# Reading the surface of a ferredoxin

A tryptophan sat on a helix studded with acidic side chains, offering a broad aromatic face amid negative charge. That was the landmark of our site on ferredoxin, a small electron-transfer protein.

The target sequence: MVKVTIDRPGCISCESCWTLCPDVFEQNPEDEFSEIMEQYRVNDNPAEGEVPEDLADCVWEAADSCPVTVIIVED

Our starting minibinder, 70 residues long: SLARRRRFYKLVQRQFPFEEAKRIITAYKQLRDLRAQGASAREIIREMERRAREEFDEPLIEAIEAALNN

Predicted starting complex, target first:
């Protein structure tokens, strides 16, 4: 499992994370920040997730593409 | 390559608290295109230190150089 954390208030809604890795990231419709898809959330927290290893590469692509570096990956 | 950038990101995340790590990696992303425009890796690293308000140790400098020279 790969741990993913989002500093959601720092998100600028650039769309890159949910474009590159839509299986893991989506835009929250109320606050427009990036959030982790419900199925991967830890404690139903939109800022904390655990994803399977076969999604690790797209999660890292999303983190790399974020211009304000709000996505942290621990694998 | 993404592999070299991942190594750099992991090294920063281990050495620095979250806000400092965010500043360092963000500075890298803002400046990395200058490498292709002719800036030396040393010049870019010095500017990263200035923007992040940090001084980098040698292992981190080497990781940034590897990420910039890919």
């Amino acid at each position: 499992m790969v741990k993913v954390t989002i500093d959601r208030p720092g998100c600028i809604s650039c769309e890159s994370c949910w474009t590159l890795c839509p299986d893991v990231f989506e835009q929250n419709p109320e606050d427009e920040f990036s959030e982790i898809m419900e199925q991967y959330r830890v404690n139903d927290n939109p800022a904390e997730g655990e994803v399977p290893e076969d999604l690790a590469d797209c999660v890292w692509e999303a983190a790399d593409s974020c211009p304000v570096t709000v996505i942290i990956v621990e694998d | 390559s993404l592999a070299r950038r991942r190594r750099f990101y992991k090294l920063v995340q281990r050495q620095f608290p979250f806000e400092e790590a965010k500043r360092i990696i963000t500075a890298y992303k803002q400046l990395r295109d200058l490498r292709a425009q002719g800036a030396s890796a040393r010049e870019i690293i010095r500017e990263m230190e200035r923007r992040a308000r940090e001084e980098f140790d040698e292992p981190l400098i080497e990781a940034i150089e590897a990420a910039l020279n890919n």

The structures were predicted, and the binding outcomes were computed from them rather than measured.

The binder's first helix lay against the target's Trp60 and Asp64. Its second helix reached the target's Asp7, Ile72 and the loop bearing Thr69. Each step added mutations to the best design so far and was compared with it.

## 1. Positions 2, 42 and 49

With Leu2 to Met, Arg42 to Glu and Glu49 to Arg, predicted affinity increased. Binder Leu2 had rested against the target's Asp64, and the longer, more flexible methionine reached Glu61 too. That may have helped, although the charge swaps in helix 3, which made no lasting target contact, could also have contributed. All three were carried forward.

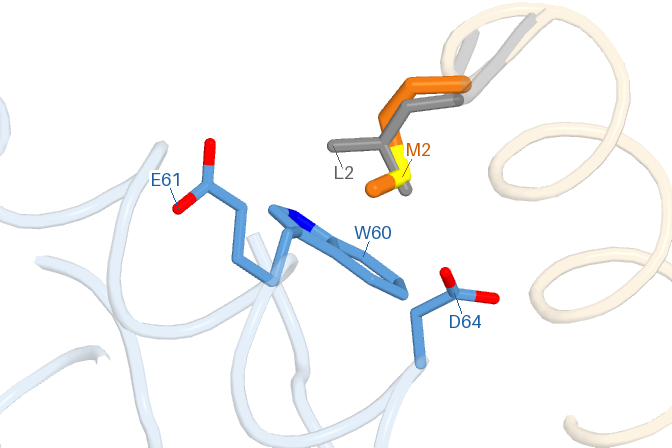
Leu2 to Met beside target Trp60, Glu61 and Asp64, with the old side chain gray, the new one orange and target residues blue. In every panel, a dashed line is a polar contact in that particular model; a bond that most other predictions lack is treated as absent in the text.

## 2. Positions 6, 9, 22 and 32

Arg6 to Lys, Tyr9 to Leu, Lys22 to Ser and Arg32 to Asn seemed to hurt predicted binding badly. No reliable pose emerged, so only the old contacts could guide us. Binder Tyr9 had lain against target Trp60 and hydrogen-bonded to Asp64, while Arg6, Lys22 and Arg32 formed salt bridges with Asp57, Asp7 and Asp64, respectively. Of the replacements, only lysine kept a positive charge. The set was dropped.

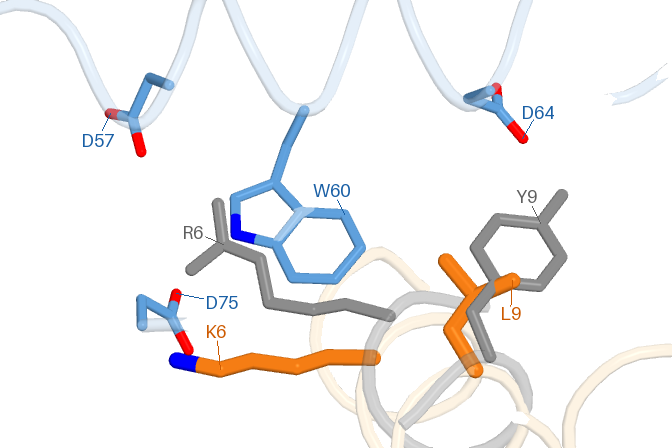
Arg6 to Lys and Tyr9 to Leu, overlaid on the earlier pose near target Asp57, Trp60 and Asp64.

## 3. Positions 9, 13 and 22

Next came Tyr9 to Asn, Gln13 to Arg and Lys22 to Leu, and modelled affinity worsened sharply. The binder's placement became uncertain. Asparagine lacked the ring that had met target Trp60, and leucine could not pair with Asp7. Arginine might also have disturbed binder Gln13's hydrogen bond to the target's Val73 backbone. None was kept.

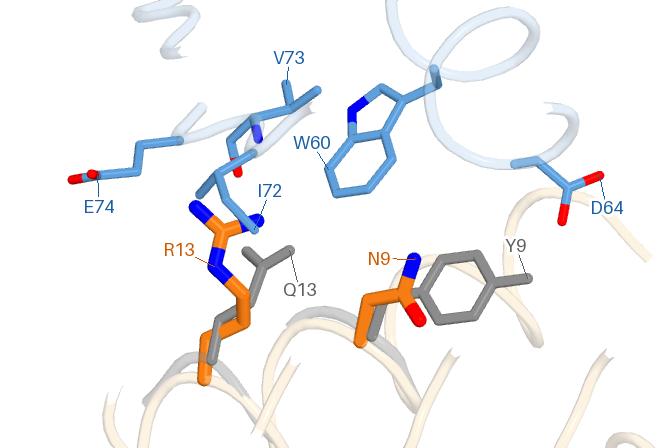
Gln13 to Arg and Tyr9 to Asn, overlaid on the earlier pose near target Trp60, Asp64, Ile72 and Val73.

## 4. Positions 2, 6, 18 and 29

The binder carrying Met2 to Ile, Arg6 to Ile, Phe18 to Leu and Lys29 to His was predicted to underperform the best design so far by a wide margin. It found no convincing pose and was discarded. Binder Lys29 had hydrogen-bonded to target Thr69 and the backbone of Ala63, Asp64 and Cys66. A lysine's charged tip suits such a cluster of oxygens, which the shorter, mostly neutral histidine might not satisfy. Ile6 also gave up the charge facing target Asp57.

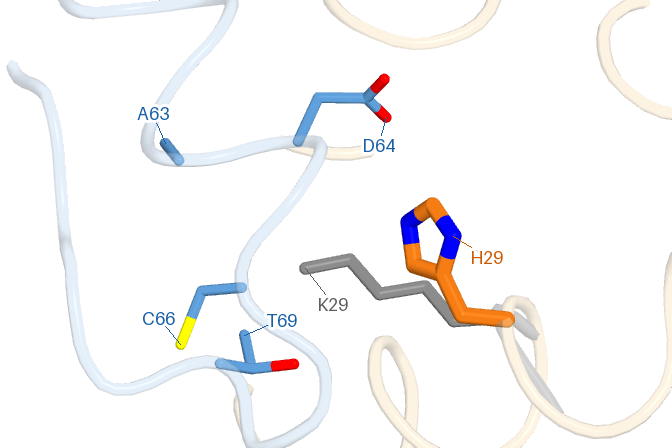
Lys29 to His, overlaid on the earlier pose near target Ala63, Asp64, Cys66 and Thr69.

## 5. Positions 6, 9, 10 and 18

After Arg6 to Glu, Tyr9 to Arg, Lys10 to Thr and Phe18 to Tyr, binding was, by prediction, greatly reduced. The interface could not be trusted, and we moved on without them. Binder Arg6 and Lys10 had both leaned on target Trp60 while pairing with Asp57 and Asp75, respectively. Reversing one charge and removing the other plausibly undermined that arrangement.

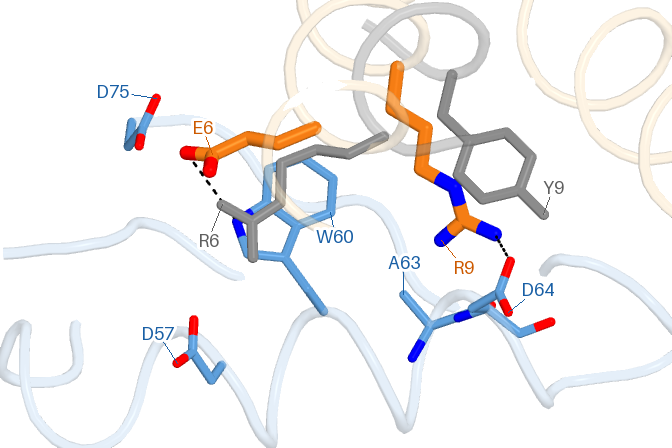
Tyr9 to Arg and Arg6 to Glu near target Asp57, Trp60 and Asp64.

## 6. Positions 9, 29 and 32

Tyr9 to Asp, Lys29 to Arg and Arg32 to Tyr were computed to be strongly destabilizing for binding. They left no dependable pose and were set aside. All three original residues had engaged target Asp64. The variant put a like charge where Tyr9 had been, removed Arg32's opposite charge and replaced lysine's compact tip with a broad, flat group.

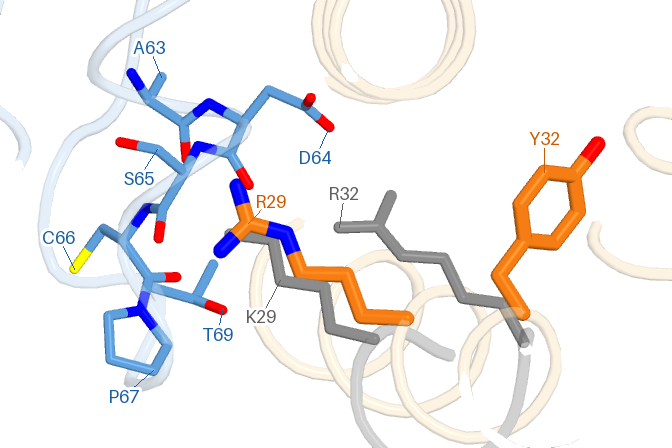
Lys29 to Arg and Arg32 to Tyr, overlaid on the earlier pose near target Asp64, Cys66 and Thr69.

## 7. Positions 9, 18, 19 and 32

With Tyr9 to Phe, Phe18 to Ile, Glu19 to Val and Arg32 to Ala, predicted affinity fell steeply. The binder had no well-defined position, and the set was abandoned. Valine removed a negative charge near target Asp7, ordinarily a welcome change. But phenylalanine lacked tyrosine's hydroxyl and alanine lacked arginine's charge, so the loss of polar bonds to target Asp64 may have mattered more.

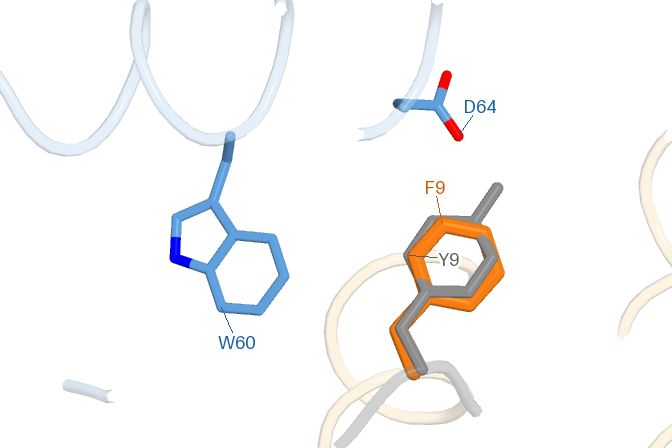
Tyr9 to Phe beside target Trp60 and Asp64.

## 8. Positions 6, 18 and 29

Arg6 to Lys, Phe18 to Glu and Lys29 to Gln appeared very damaging to modelled binding. No credible complex formed, and none was retained. Binder Phe18 had touched target Asp7 and Ile72, an awkward neighborhood for an acid. Glutamine could still donate hydrogen bonds at position 29, but without lysine's reach or charge.

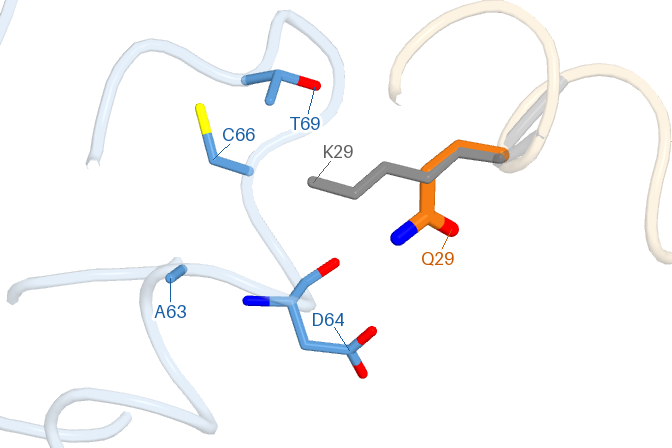
Lys29 to Gln, overlaid on the earlier pose near target Ala63, Asp64, Cys66 and Thr69.

## 9. Positions 18, 22, 29 and 32

We then saw Phe18 to Glu, Lys22 to Arg, Lys29 to Ala and Arg32 to Asn, and expected affinity worsened greatly. The docking was unreliable, and these too were dropped. Although Arg22 preserved the charge facing target Asp7, Ala29 offered no side-chain hydrogen bonds and Asn32 no salt bridge. Helix 2 had probably lost much of its grip.

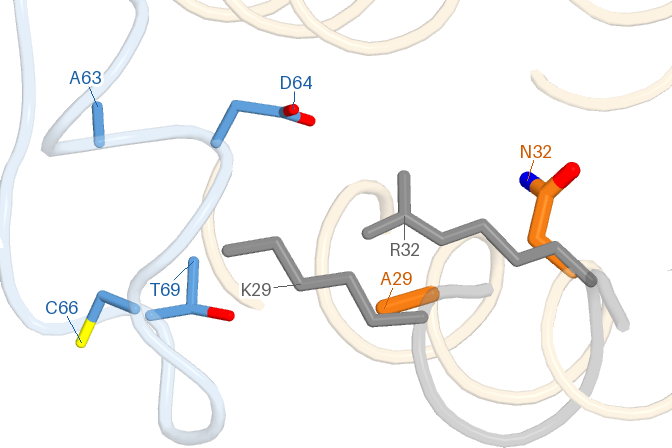
Lys29 to Ala and Arg32 to Asn, overlaid on the earlier pose near target Ala63, Asp64, Cys66 and Thr69.

## 10. Positions 7, 18, 33 and 54

A binder with Arg7 to Glu, Phe18 to Leu, Asp33 to Gly and Glu54 to Leu outperformed the best design so far in predicted binding. Binder Leu18 kept the hydrophobic contact with target Ile72 but no longer touched Asp7, while binder Arg32 gained a hydrogen bond to the Asp64 backbone. The other mutated positions had no persistent target contacts, and no single mutation could claim the gain. Leucine's acceptance here suggested that step 4 had suffered from its other changes. All four were kept.

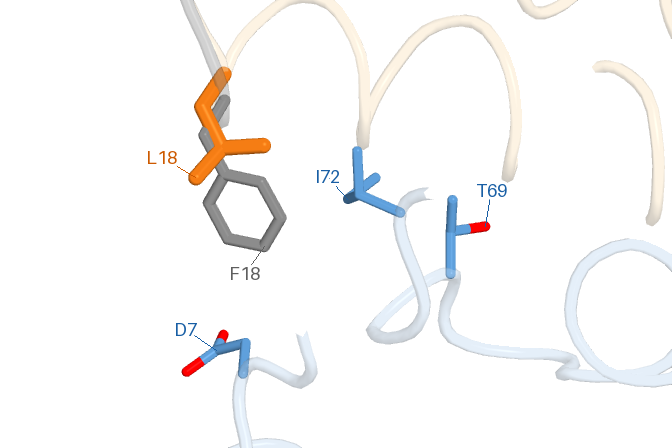
Phe18 to Leu near target Asp7, Thr69 and Ile72.

## 11. Positions 2, 5, 13 and 29

After Met2 to Gln, Arg5 to Pro, Gln13 to Asn and Lys29 to Glu, computed binding was much reduced. With no settled pose, the variant went no further. Proline removed binder Arg5's salt bridge to target Asp64 and may have distorted helix 1. Glutamate brought negative charge to the backbone oxygens that had welcomed lysine.

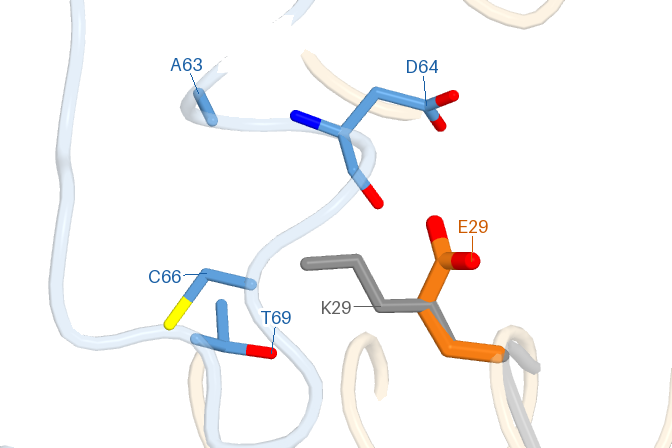
Lys29 to Glu, overlaid on the earlier pose near target Ala63, Asp64, Cys66 and Thr69.

## 12. Positions 2, 5 and 22

Met2 to Leu, Arg5 to Glu and Lys22 to Ile were predicted to destabilize binding severely. The pose became doubtful, and they were not adopted. Leucine merely restored the starting residue, so suspicion fell on the others. Binder Glu5 would be expected to repel target Asp64, and Ile22 could not replace the salt bridge to Asp7.

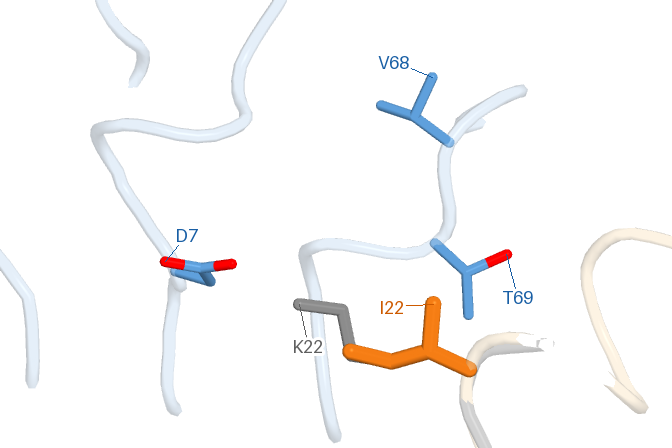
Lys22 to Ile, overlaid on the earlier pose near target Asp7, Val68 and Thr69.

## 13. Positions 2, 9, 25 and 29

With Met2 to Phe, Tyr9 to Gln, Ile25 to Phe and Lys29 to Phe, modelled affinity decreased markedly. No trustworthy arrangement appeared, and the set was rejected. Binder Ile25 had nestled against target Thr69. Rings at 25 and 29 may have crowded that loop while leaving its hydrogen-bond partners unsatisfied, and Gln9 offered target Trp60 no aromatic surface.

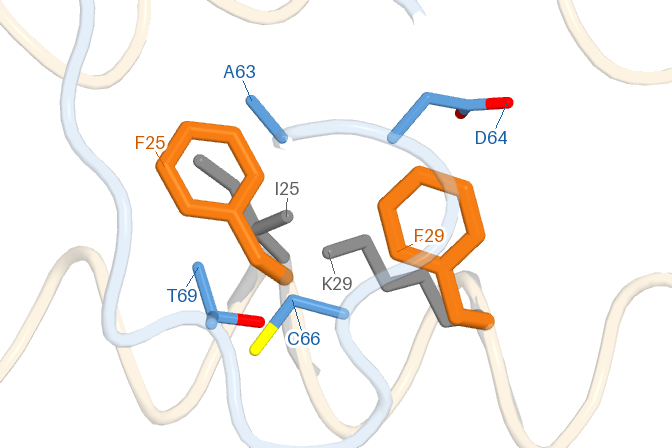
Lys29 to Phe and Ile25 to Phe, overlaid on the earlier pose near target Asp64, Cys66 and Thr69.

## 14. Positions 10, 13 and 32

Lys10 to Ala, Gln13 to Asp and Arg32 to Lys seemed to cost a great deal of predicted binding. The complex was poorly defined, and none survived. Alanine could neither cover target Trp60 as lysine had nor pair with Asp75. Aspartate, shorter than glutamine and normally unable to donate a hydrogen bond, was probably a poor partner for the target's Val73 backbone.

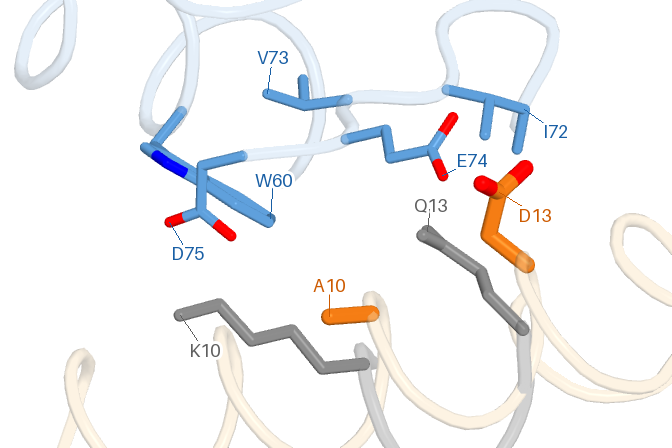
Gln13 to Asp and Lys10 to Ala near target Trp60, Val73 and Asp75.

## 15. Positions 4, 52, 58 and 59

Next came Arg4 to Asn, Ala52 to Thr, Glu58 to Arg and Pro59 to Glu, and predicted affinity improved. These binder positions, in helices 1, 3 and 4, made no sustained target contact before or after, so contacts did not explain the gain. An effect on the binder's own fold was one possibility. All four were carried forward.

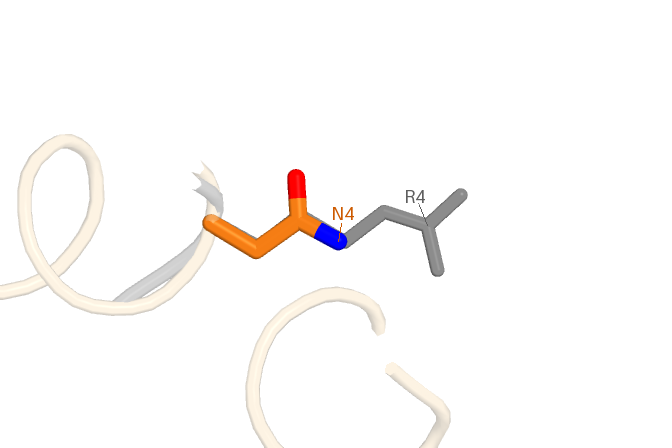
Arg4 to Asn, with no target residue close enough to draw.

## 16. Positions 9, 22, 29 and 32

The binder carrying Tyr9 to Arg, Lys22 to Arg, Lys29 to Phe and Arg32 to Glu fell far short of the best design so far in computed binding. It lacked a believable pose and was discarded. Arg9 added positive charge, but the ring against target Trp60 was gone, as were Lys29's hydrogen bonds, and Glu32 threatened to repel target Asp64.

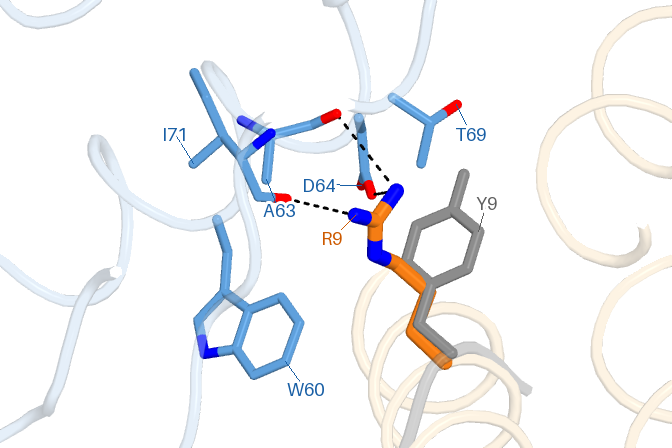
Tyr9 to Arg near target Trp60, Ala63 and Asp64.

## What this target asked of a binder

The best design overall came from step 15 and included the mutations of steps 1 and 10. Its interface was confidently modelled, and its predicted binding was far better than the start's.

Its sequence: SMANRREFYKLVQRQFPLEEAKRIITAYKQLRGLRAQGASAEEIIREMRRRTRLEFDRELIEAIEAALNN

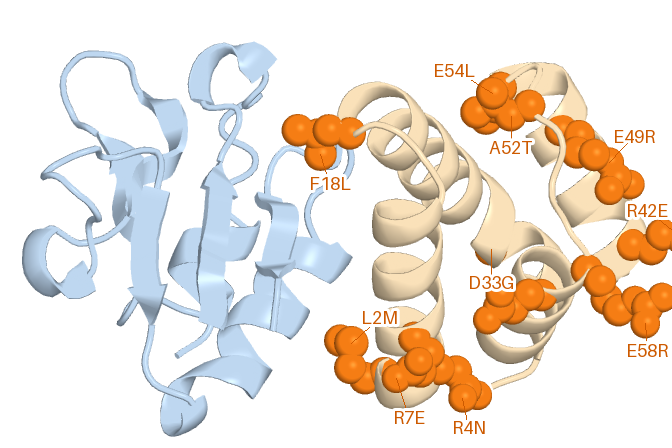
The final complex, with the target pale blue, the binder pale orange and side chains that differ from the start as orange spheres.

The predictions favored long, positive binder side chains facing the target's acids: Arg5 and Arg32 at Asp64, Arg6 at Asp57, Lys10 at Asp75 and Lys22 at Asp7. They favored binder Tyr9, combining a ring against target Trp60 with a hydrogen bond to Asp64, and binder Lys29, bonding to Thr69 and the backbone around Asp64.

Around these, the preferred binder had polar Gln13 and Thr26 hydrogen-bonding to the target's Val73 backbone and Thr69, respectively. Moderately sized hydrophobic residues supplied packing: Met2 against target Glu61 and Asp64, Leu18 against Ile72 and Ile25 against Thr69.

The predictions disfavored acids facing this acidic surface, the removal of salt bridges, and every variant that replaced Tyr9 or Lys29. Because mutations always came in groups, these were patterns rather than proof for any one residue. Every predicted gain left the charged and hydrogen-bonding core intact, changing only hydrophobic contacts or positions away from the target.